# Editing a nanobody against a SUF system NifU family protein

The target is a bacterial SUF system NifU family Fe-S cluster assembly protein: MSDELYRATILEYNREPRNFRTLENATHVAHGLNPLCGDDYHVYLRVEDGVVQEASFDGHGCAISKASASMMTLELKGKTIAEAKALFARFHGMLTEKADLSDDLGRLNVFSGVWKYPERVKCASLAWHAMDSALQGKETASTE

The starting binder is a nanobody: EVQLVESGGGLVQAGGSLRLSCVASGIDVSDSFLAWYRQPPGNERDWVATIDPQGTYYADSVKGRFTVSRDNAKNTLYLQMNSLEPEDTATYYCWDDLDLIWGQGTLVTVSS

Predicted structure:
């Protein structure tokens, strides 16, 4: 069932978050804040020659935001800036509207039901907004 | 099926302490992502504290005064509130983040 896979995925990435640390040689950093839910993350990127070599995050937040952030850091590695922004656009589209599961989002498709719950969209997208802000040279992102 | 029941609220003087309890049923506290929120009279709910596998986290307004913890054997989440101020007056709610379930709330009134 998609709800069972969703729950199992959220639990996995909250028990063992991926790339959950500061990044000493980060080239781009931004702060994602959603105070209504207590979400407070920094996203760190090391970009060399237009390619994301490393991505990490630290902070705290709700279960869905931590899982989304973990999966983001896994997906960003090896992507160009343009590819990272395109991936975010596709992911954000899935979070806000009904999406076809055949979309090339890989494991991120576990979030395909989130469009039904507007409150979850902010949590699921916070780290991605911070990533986008970091790439633009902004220090802070918000889902508002 | 999932239920969260808060207790421990009451009237306390400024500078005092209270411990709130949230007893869970239908879920295991050890496998849950539980948080405390509060709603001051006439205001929106505000996040207070969260416990997750990596640690505990607090809103700036309560940091150093409040402590969230859990007792897996009793399937209970706690909020220890010390050095209470009148601004802490609110209905306190337990929240299950994954299942989107609120408890009924327990009223805390801090008199000056």
């Amino acid at each position: 069932m998609s709800d069972e896979l969703y729950r199992a995925t959220i639990l996995e990435y909250n028990r063992e978050p991926r790339n959950f640390r500061t990044l000493e040689n980060a080239t781009h950093v931004a702060h994602g804040l959603n105070p209504l839910c207590g979400d407070d993350y920094h996203v760190y990127l090391r970009v060399e020659d237009g390619v994301v070599q490393e991505a990490s995050f630290d902070g705290h937040g709700c279960a869905i935001s931590k899982a989304s952030a973990s999966m983001m850091t896994l997906e960003l590695k090896g992507k160009t800036i343009a590819e990272a922004k395109a991936l975010f656009a596709r992911f954000h589209g899935m979070l806000t509207e009904k999406a076809d599961l055949s979309d090339d989002l890989g494991r991120l498709n576990v979030f395909s039901g989130v469009w039904k719950y507007p409150e979850r969209v902010k949590c699921a997208s916070l780290a991605w907004h911070a990533m986008d802000s970091a790439l633009q040279g902004k220090e802070t992102a918000s889902t508002e | 099926e999932v239920q969260l029941v808060e207790s421990g609220g009451g009237l306390v003087q400024a500078g005092g302490s209270l411990r709130l309890s949230c007893v869970a049923s239908g879920i295991d506290v050890s496998d849950s992502f539980l948080a405390w929120y509060r709603q001051p009279p006439g205001n929106e709910r505000d996040w207070v504290a969260t416990i997750d596998p990596q640690g505990t986290y607090y809103a700036d307004s309560v940091k150093g005064r409040f402590t969230v913890s859990r007792d897996n054997a009793k399937n209970t989440l706690y909020l220890q509130m010390n050095s209470l101020e009148p601004e802490d007056t609110a209905t306190y709610y337990c929240w299950d983040d994954l299942d989107l379930i609120w408890g009924q709330g327990t009223l805390v009134t801090v008199s000056s």

The site includes a target helix bearing R7, I10, L11, N14 and R15, a loop running through H60 and C62 into helical A63, I64 and K66, and patches around C37 and R120. Numbering is sequential along each chain and follows no antibody scheme. All structures and outcomes are computed, and none has been confirmed by experiment. Each design is made from the baseline, the best so far, and replaces it only by ranking better.

## Around target N14 and A63

What does F33H+Y57L+D99Q do? Binder F33, in CDR1, lies against target L11, N14 and A63. Y57, in CDR2, meets target H60, and D99, in CDR3, forms a salt bridge with target R7. The design ranks worse. H33 loses target L11, L57 keeps target H60, and Q99 hydrogen-bonds to target R7. Reduced hydrophobic contact or the missing charge could be responsible.

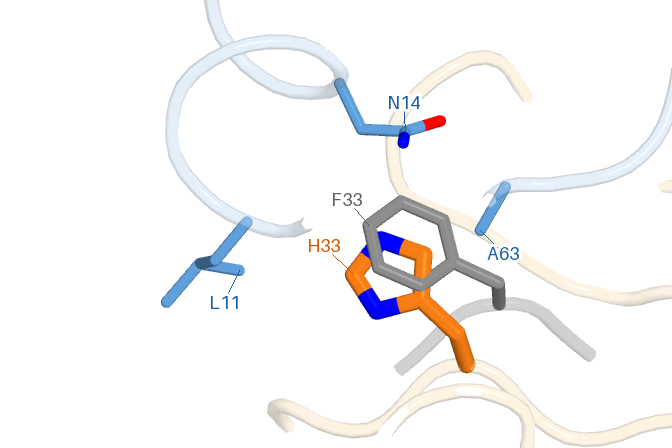
F33H beside target L11, N14 and A63, with the old side chain gray, the new one orange and target residues blue. Only one of the repeated predictions is pictured each time, with dashes for its possible hydrogen bonds; the text goes by what most predictions agree on, which may be fewer bonds.

How does F33Y+Q54E+D97L fare? Besides F33, it changes binder Q54 in CDR2, which touches target F20 and hydrogen-bonds to target K66 and the N14 backbone, and D97 in CDR3, which bonds to the target's A63 backbone. The modelled interface deteriorates. Y33 loses target A63, E54 merely rests on target R15, and L97 meets target C62, bonding to A63 through its own backbone. The binder shifts, pulling framework W47 off target C37 and G38, perhaps because side-chain hydrogen bonds no longer position it.

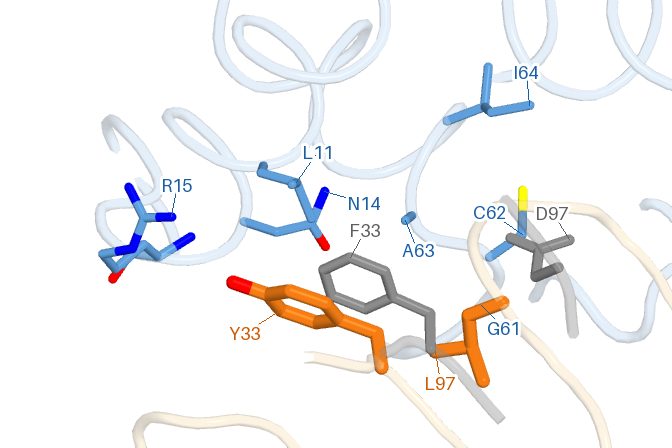
D97L and F33Y with target L11, N14, C62 and A63.

What follows from D31Y+Q54H+L98Q? Alongside Q54, this alters binder D31 in CDR1, salt-bridged to target R15, and L98 in CDR3, nestled against target R7, I10 and L11. It ranks far worse, and the binder cannot be placed reliably. Polar glutamine may suit that largely hydrophobic patch poorly.

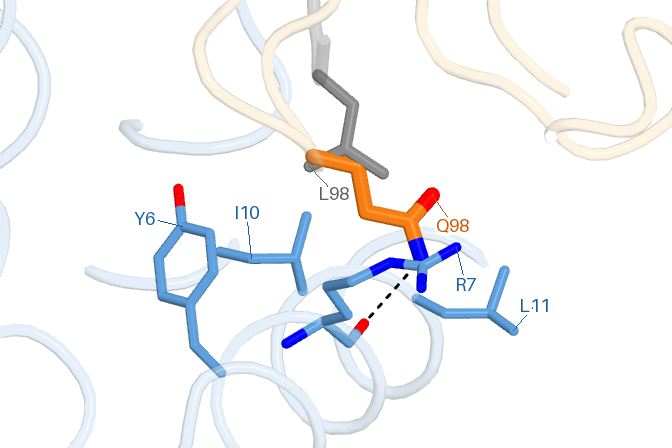
L98Q with target Y6, R7, I10 and L11.

What about the amides of Q54N+D97Q+D99N? The original residues bond to target N14 and K66, A63, and R7, respectively. The result ranks worse. N54 only grazes the target, Q97 bonds to the target's G61 backbone, and N99 hydrogen-bonds to target R7 without a charge. Asparagine seems too short for Q54's role, though any of these edits may contribute.

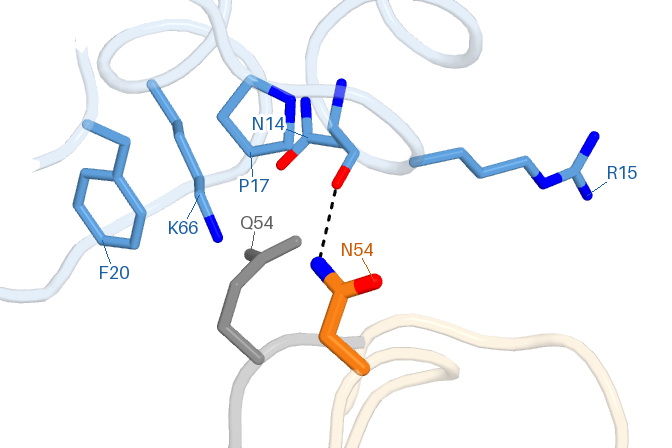
Q54N with target N14, P17, F20 and K66.

Where does F33L+Y57D+D97S land? Binder F33 covers target L11, N14 and A63, Y57 touches target H60, and D97 bonds to target A63. Here the modelled interface deteriorates. L33 and S97 retain those partners, but D57 has no lasting contact, and a shift separates binder W47 from target C37 and G38. These losses may outweigh fresh contacts made by binder W95 and L100.

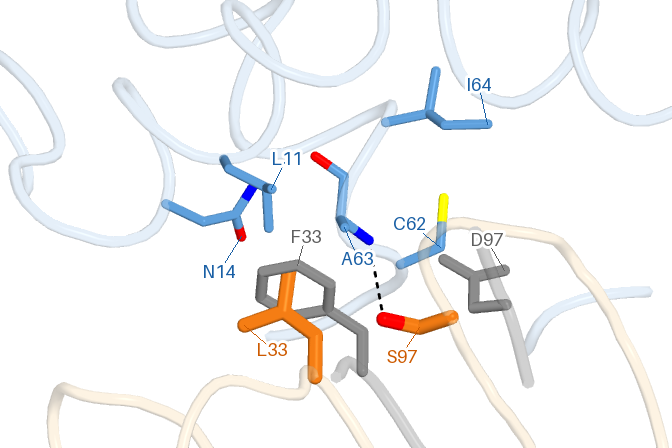
D97S and F33L with target L11, N14, C62 and A63.

## Target K66, R120 and the A63 backbone

How does D52Y+Q54V+Y57N compare? Within CDR2, D52 forms a salt bridge with target K66, Q54 bonds to the same lysine, and Y57 leans on target H60. The design ranks far worse and has no dependable pose. A plausible cause is that the lysine loses its charged and amide partners together.

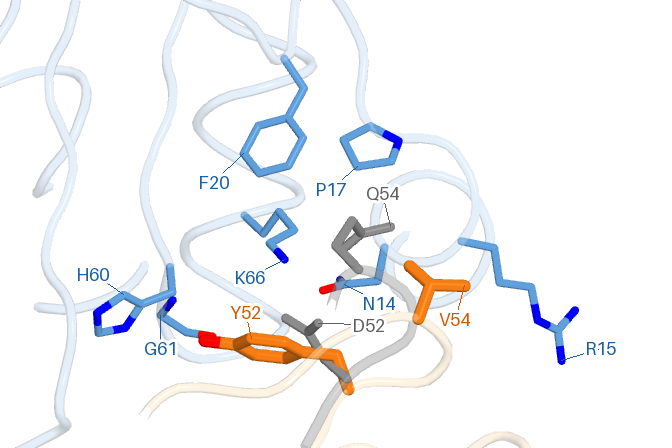
Q54V and D52Y overlaid on the baseline pose, with target N14, F20 and K66.

What do the tyrosines of D52Y+L98Y+L100Y bring? D52 pairs with target K66, L98 sits by target I10, and L100, also in CDR3, rests on target R120. The modelled interface deteriorates sharply. With placement uncertain, crowding by the rings and loss of the salt bridge are only candidate explanations.

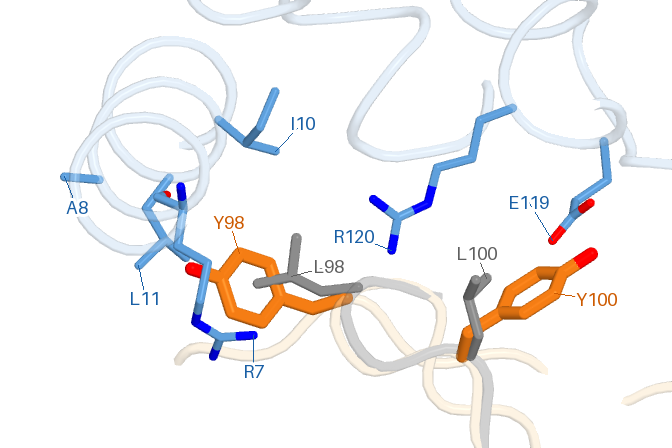
L98Y and L100Y overlaid on the baseline pose, with target R7, I10, L11 and R120.

And Q54V+D97W+L98D? Binder Q54 and D97 bond to the target backbone at N14 and A63, while L98 covers target I10 and L11. This ranks far worse, leaving no trustworthy contacts to inspect. Putting hydrophobic groups at polar sites and a charge at a hydrophobic one probably mismatches the surface.

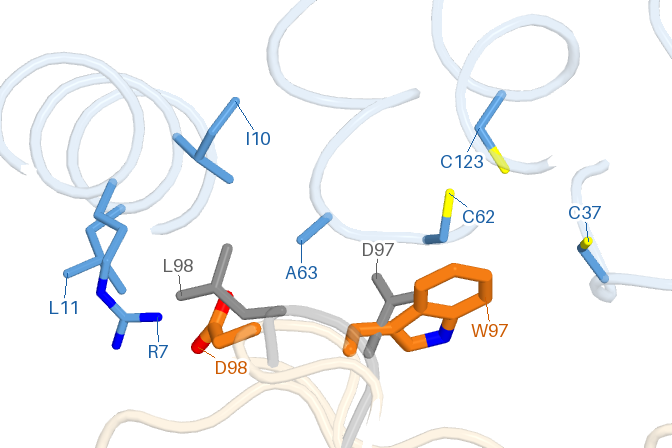
D97W and L98D overlaid on the baseline pose, with target I10, L11, C62 and A63.

What is the effect of D52S+D97N+L100Q? The outgoing residues engage target K66, A63 and R120, respectively. The modelled interface deteriorates greatly, and no clear docking emerges. These edits add little bulk, so lost negative charge is a likelier cause than crowding.

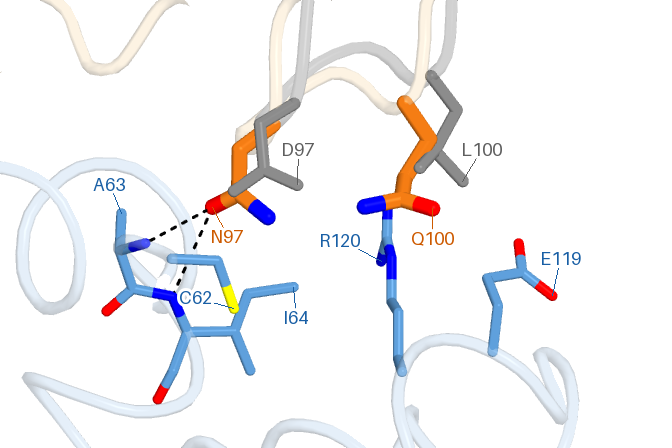
D97N and L100Q with target C62, A63, I64 and R120.

What happens with D97E+D99E+L100M? These CDR3 positions contact the target's A63 backbone, R7 and R120, respectively. The modelled interface improves, and all three edits enter the baseline. E97 lies along target C62, A63 and I64 and hydrogen-bonds to the A63 and I64 backbone. E99 keeps the salt bridge, M100 spreads across target Y117, E119 and R120, and binder F33 gains target I10.

The start of a helix exposes backbone NH groups that suit a carboxylate, and glutamate may reach them better than aspartate. Flexible methionine may also help, so no single edit can take the credit.

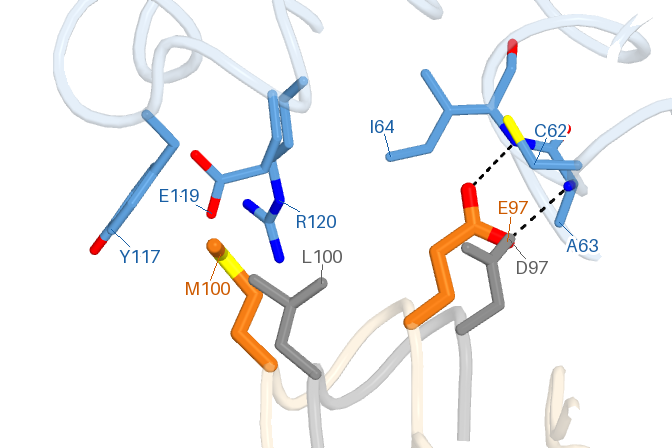
D97E and L100M with target A63, I64, Y117 and R120.

## Target I10 and the surface facing CDR2

How does this baseline respond to D52W+P53K+L98Y? D52 pairs with target K66, and neighbouring P53 skims target N14 and R15. L98 now touches target I10 and bonds through its backbone to target R120. The design ranks far worse, with its pose unresolved. Added bulk, or a more positive CDR2 facing target R15 and K66, could explain it.

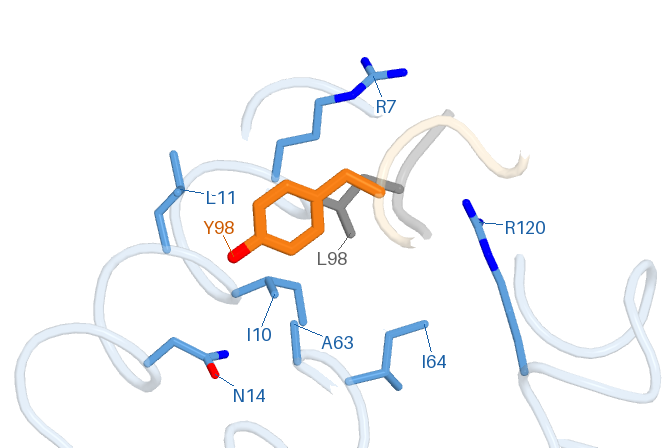
L98Y overlaid on the baseline pose, with target I10, L11 and R120.

What comes of Q54I+E97D+L98P? Q54 bonds to target N14 and K66 beside P17 and F20, E97 to target A63 and I64, and L98 to target R120. The modelled interface deteriorates severely. No reliable structure shows why, but isoleucine has no polar side chain, aspartate has less reach, and proline may distort CDR3.

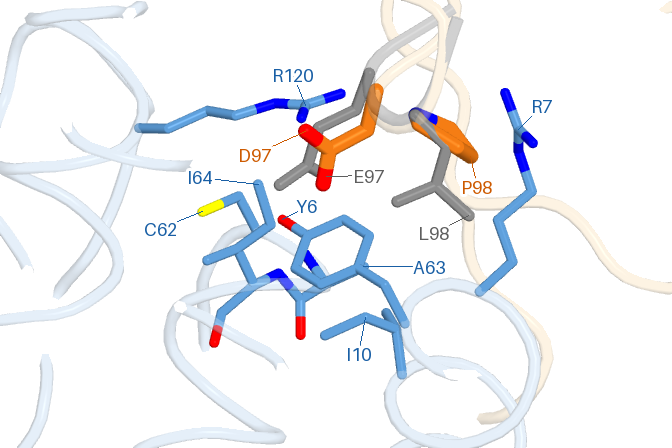
E97D and L98P overlaid on the baseline pose, with target I10, A63, I64 and R120.

How do the smaller residues of D52T+Y57G+L98S perform? Their predecessors meet target K66, H60, and I10 and R120, respectively. The design ranks far worse and finds no convincing position. It presumably gives up too much charge pairing and hydrophobic surface.

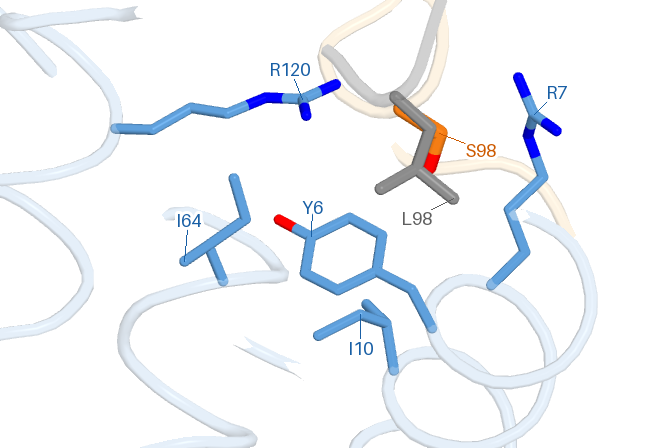
L98S overlaid on the baseline pose, with target I10, I64 and R120.

What does D31E+D52S+Y57I change? Binder D31 and D52 form salt bridges with target R15 and K66, and Y57 touches target H60. The modelled interface deteriorates greatly. Neither E31 nor S52 holds a steady contact, I57 only brushes the target, and the binder moves, drawing Q54 off target P17 and F20. This suggests that D52 helps position CDR2.

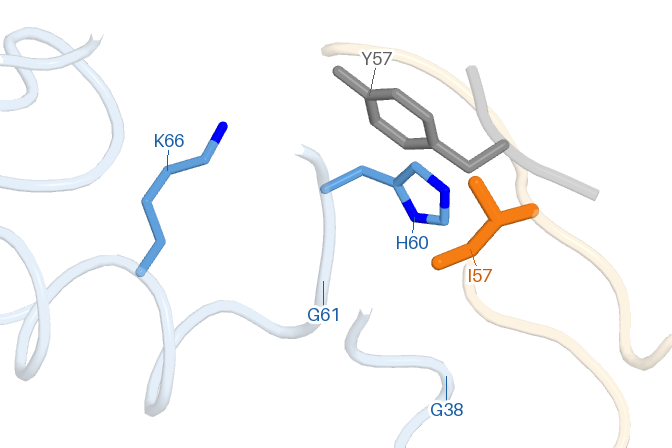
Y57I with target G38, H60, G61 and K66.

Where does Q54E+E97S+L98E rank? Q54 bonds to target N14 and K66, E97 to target A63 and I64, and L98 lies on target I10. It ranks far worse, without a credible pose. Despite the basic target residues nearby, an acid may be a poor substitute for a hydrogen-bond donor or a hydrophobic side chain.

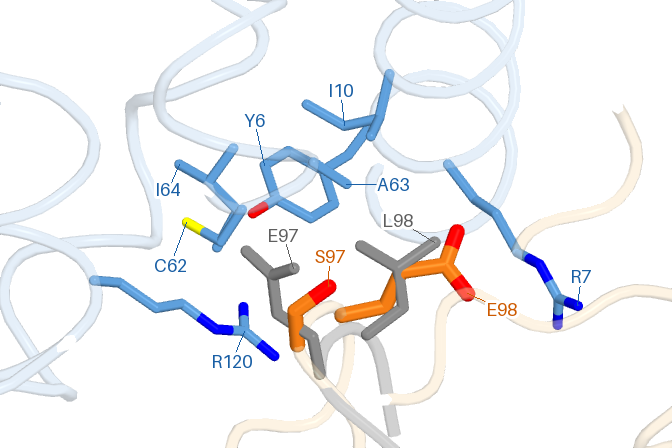
E97S and L98E with target I10, A63, I64 and R120.

## Target R15 and H60

What results from S30T+D31T+Y57F? Binder S30, in CDR1, grazes target R15, D31 pairs with that arginine, and Y57 rests on target H60. The ranking is essentially unchanged, so the baseline stays. T30 has no persistent contact, T31 skims target L11 and R15, and F57 keeps target H60. Both this salt bridge and the tyrosine hydroxyl appear dispensable.

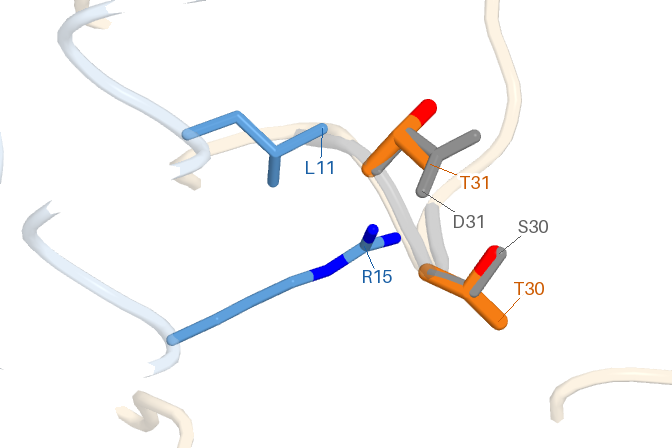
D31T and S30T with target L11 and R15.

How does D31N+P53F+Y57N fare? D31 pairs with target R15, P53 hardly reaches target N14 and R15, and Y57 meets target H60. The design ranks better and becomes the baseline. N31 hydrogen-bonds to target R15, F53 lies against target L11, N14 and R15, and N57 retains target H60. The ring's broader coverage of the helix is a likely reason, although P53F is never tested alone.

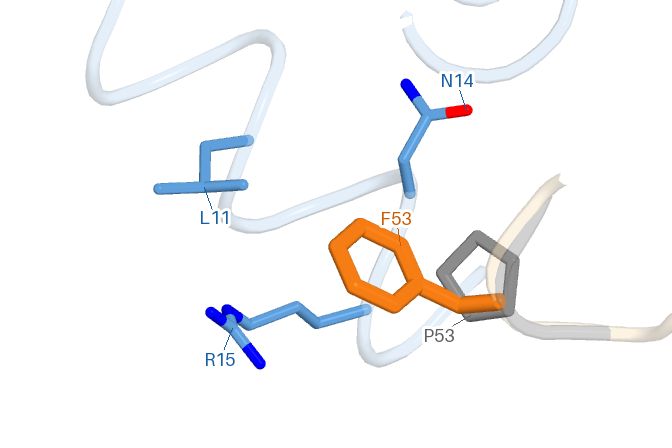
P53F with target L11, N14 and R15.

## The whole interface

The best design carries D31N+P53F+Y57N+D97E+D99E+L100M, ranks far better than the start and has a confidently predicted interface: EVQLVESGGGLVQAGGSLRLSCVASGIDVSNSFLAWYRQPPGNERDWVATIDFQGTNYADSVKGRFTVSRDNAKNTLYLQMNSLEPEDTATYYCWDELEMIWGQGTLVTVSS

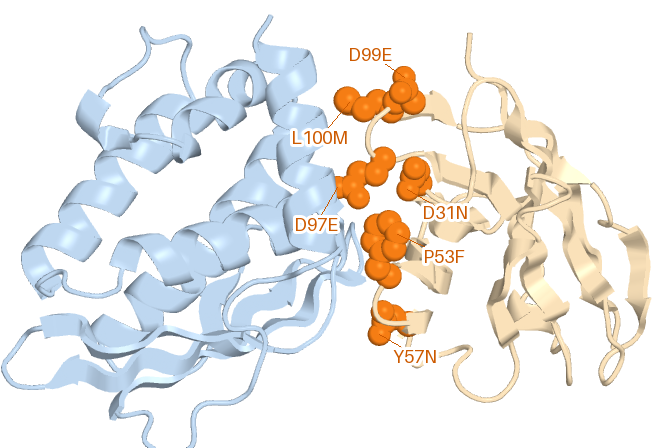
The final complex, with the target pale blue, the binder pale orange and side chains that differ from the start as orange spheres.

The predictions favor hydrophobic cover for the target helix around I10 and L11, supplied by binder F33, F53 and L98. They also favor an acid at binder 52 facing target K66, glutamine at 54 linking that lysine to the target's N14 backbone, and glutamate at 97 against the target's A63 and I64 backbone. An acid at binder 99 for target R7, methionine at 100 for target Y117 and R120, and framework W47 on target C37 and G38 round out the interface. Binder positions 31 and 57 appear more tolerant.

The predictions argue most strongly against replacing binder D52 or L98, since every design that does so ranks far worse. Designs that alter binder F33 or Q54 also consistently lose ground. Because the edits always come in groups, each of these preferences remains an inference.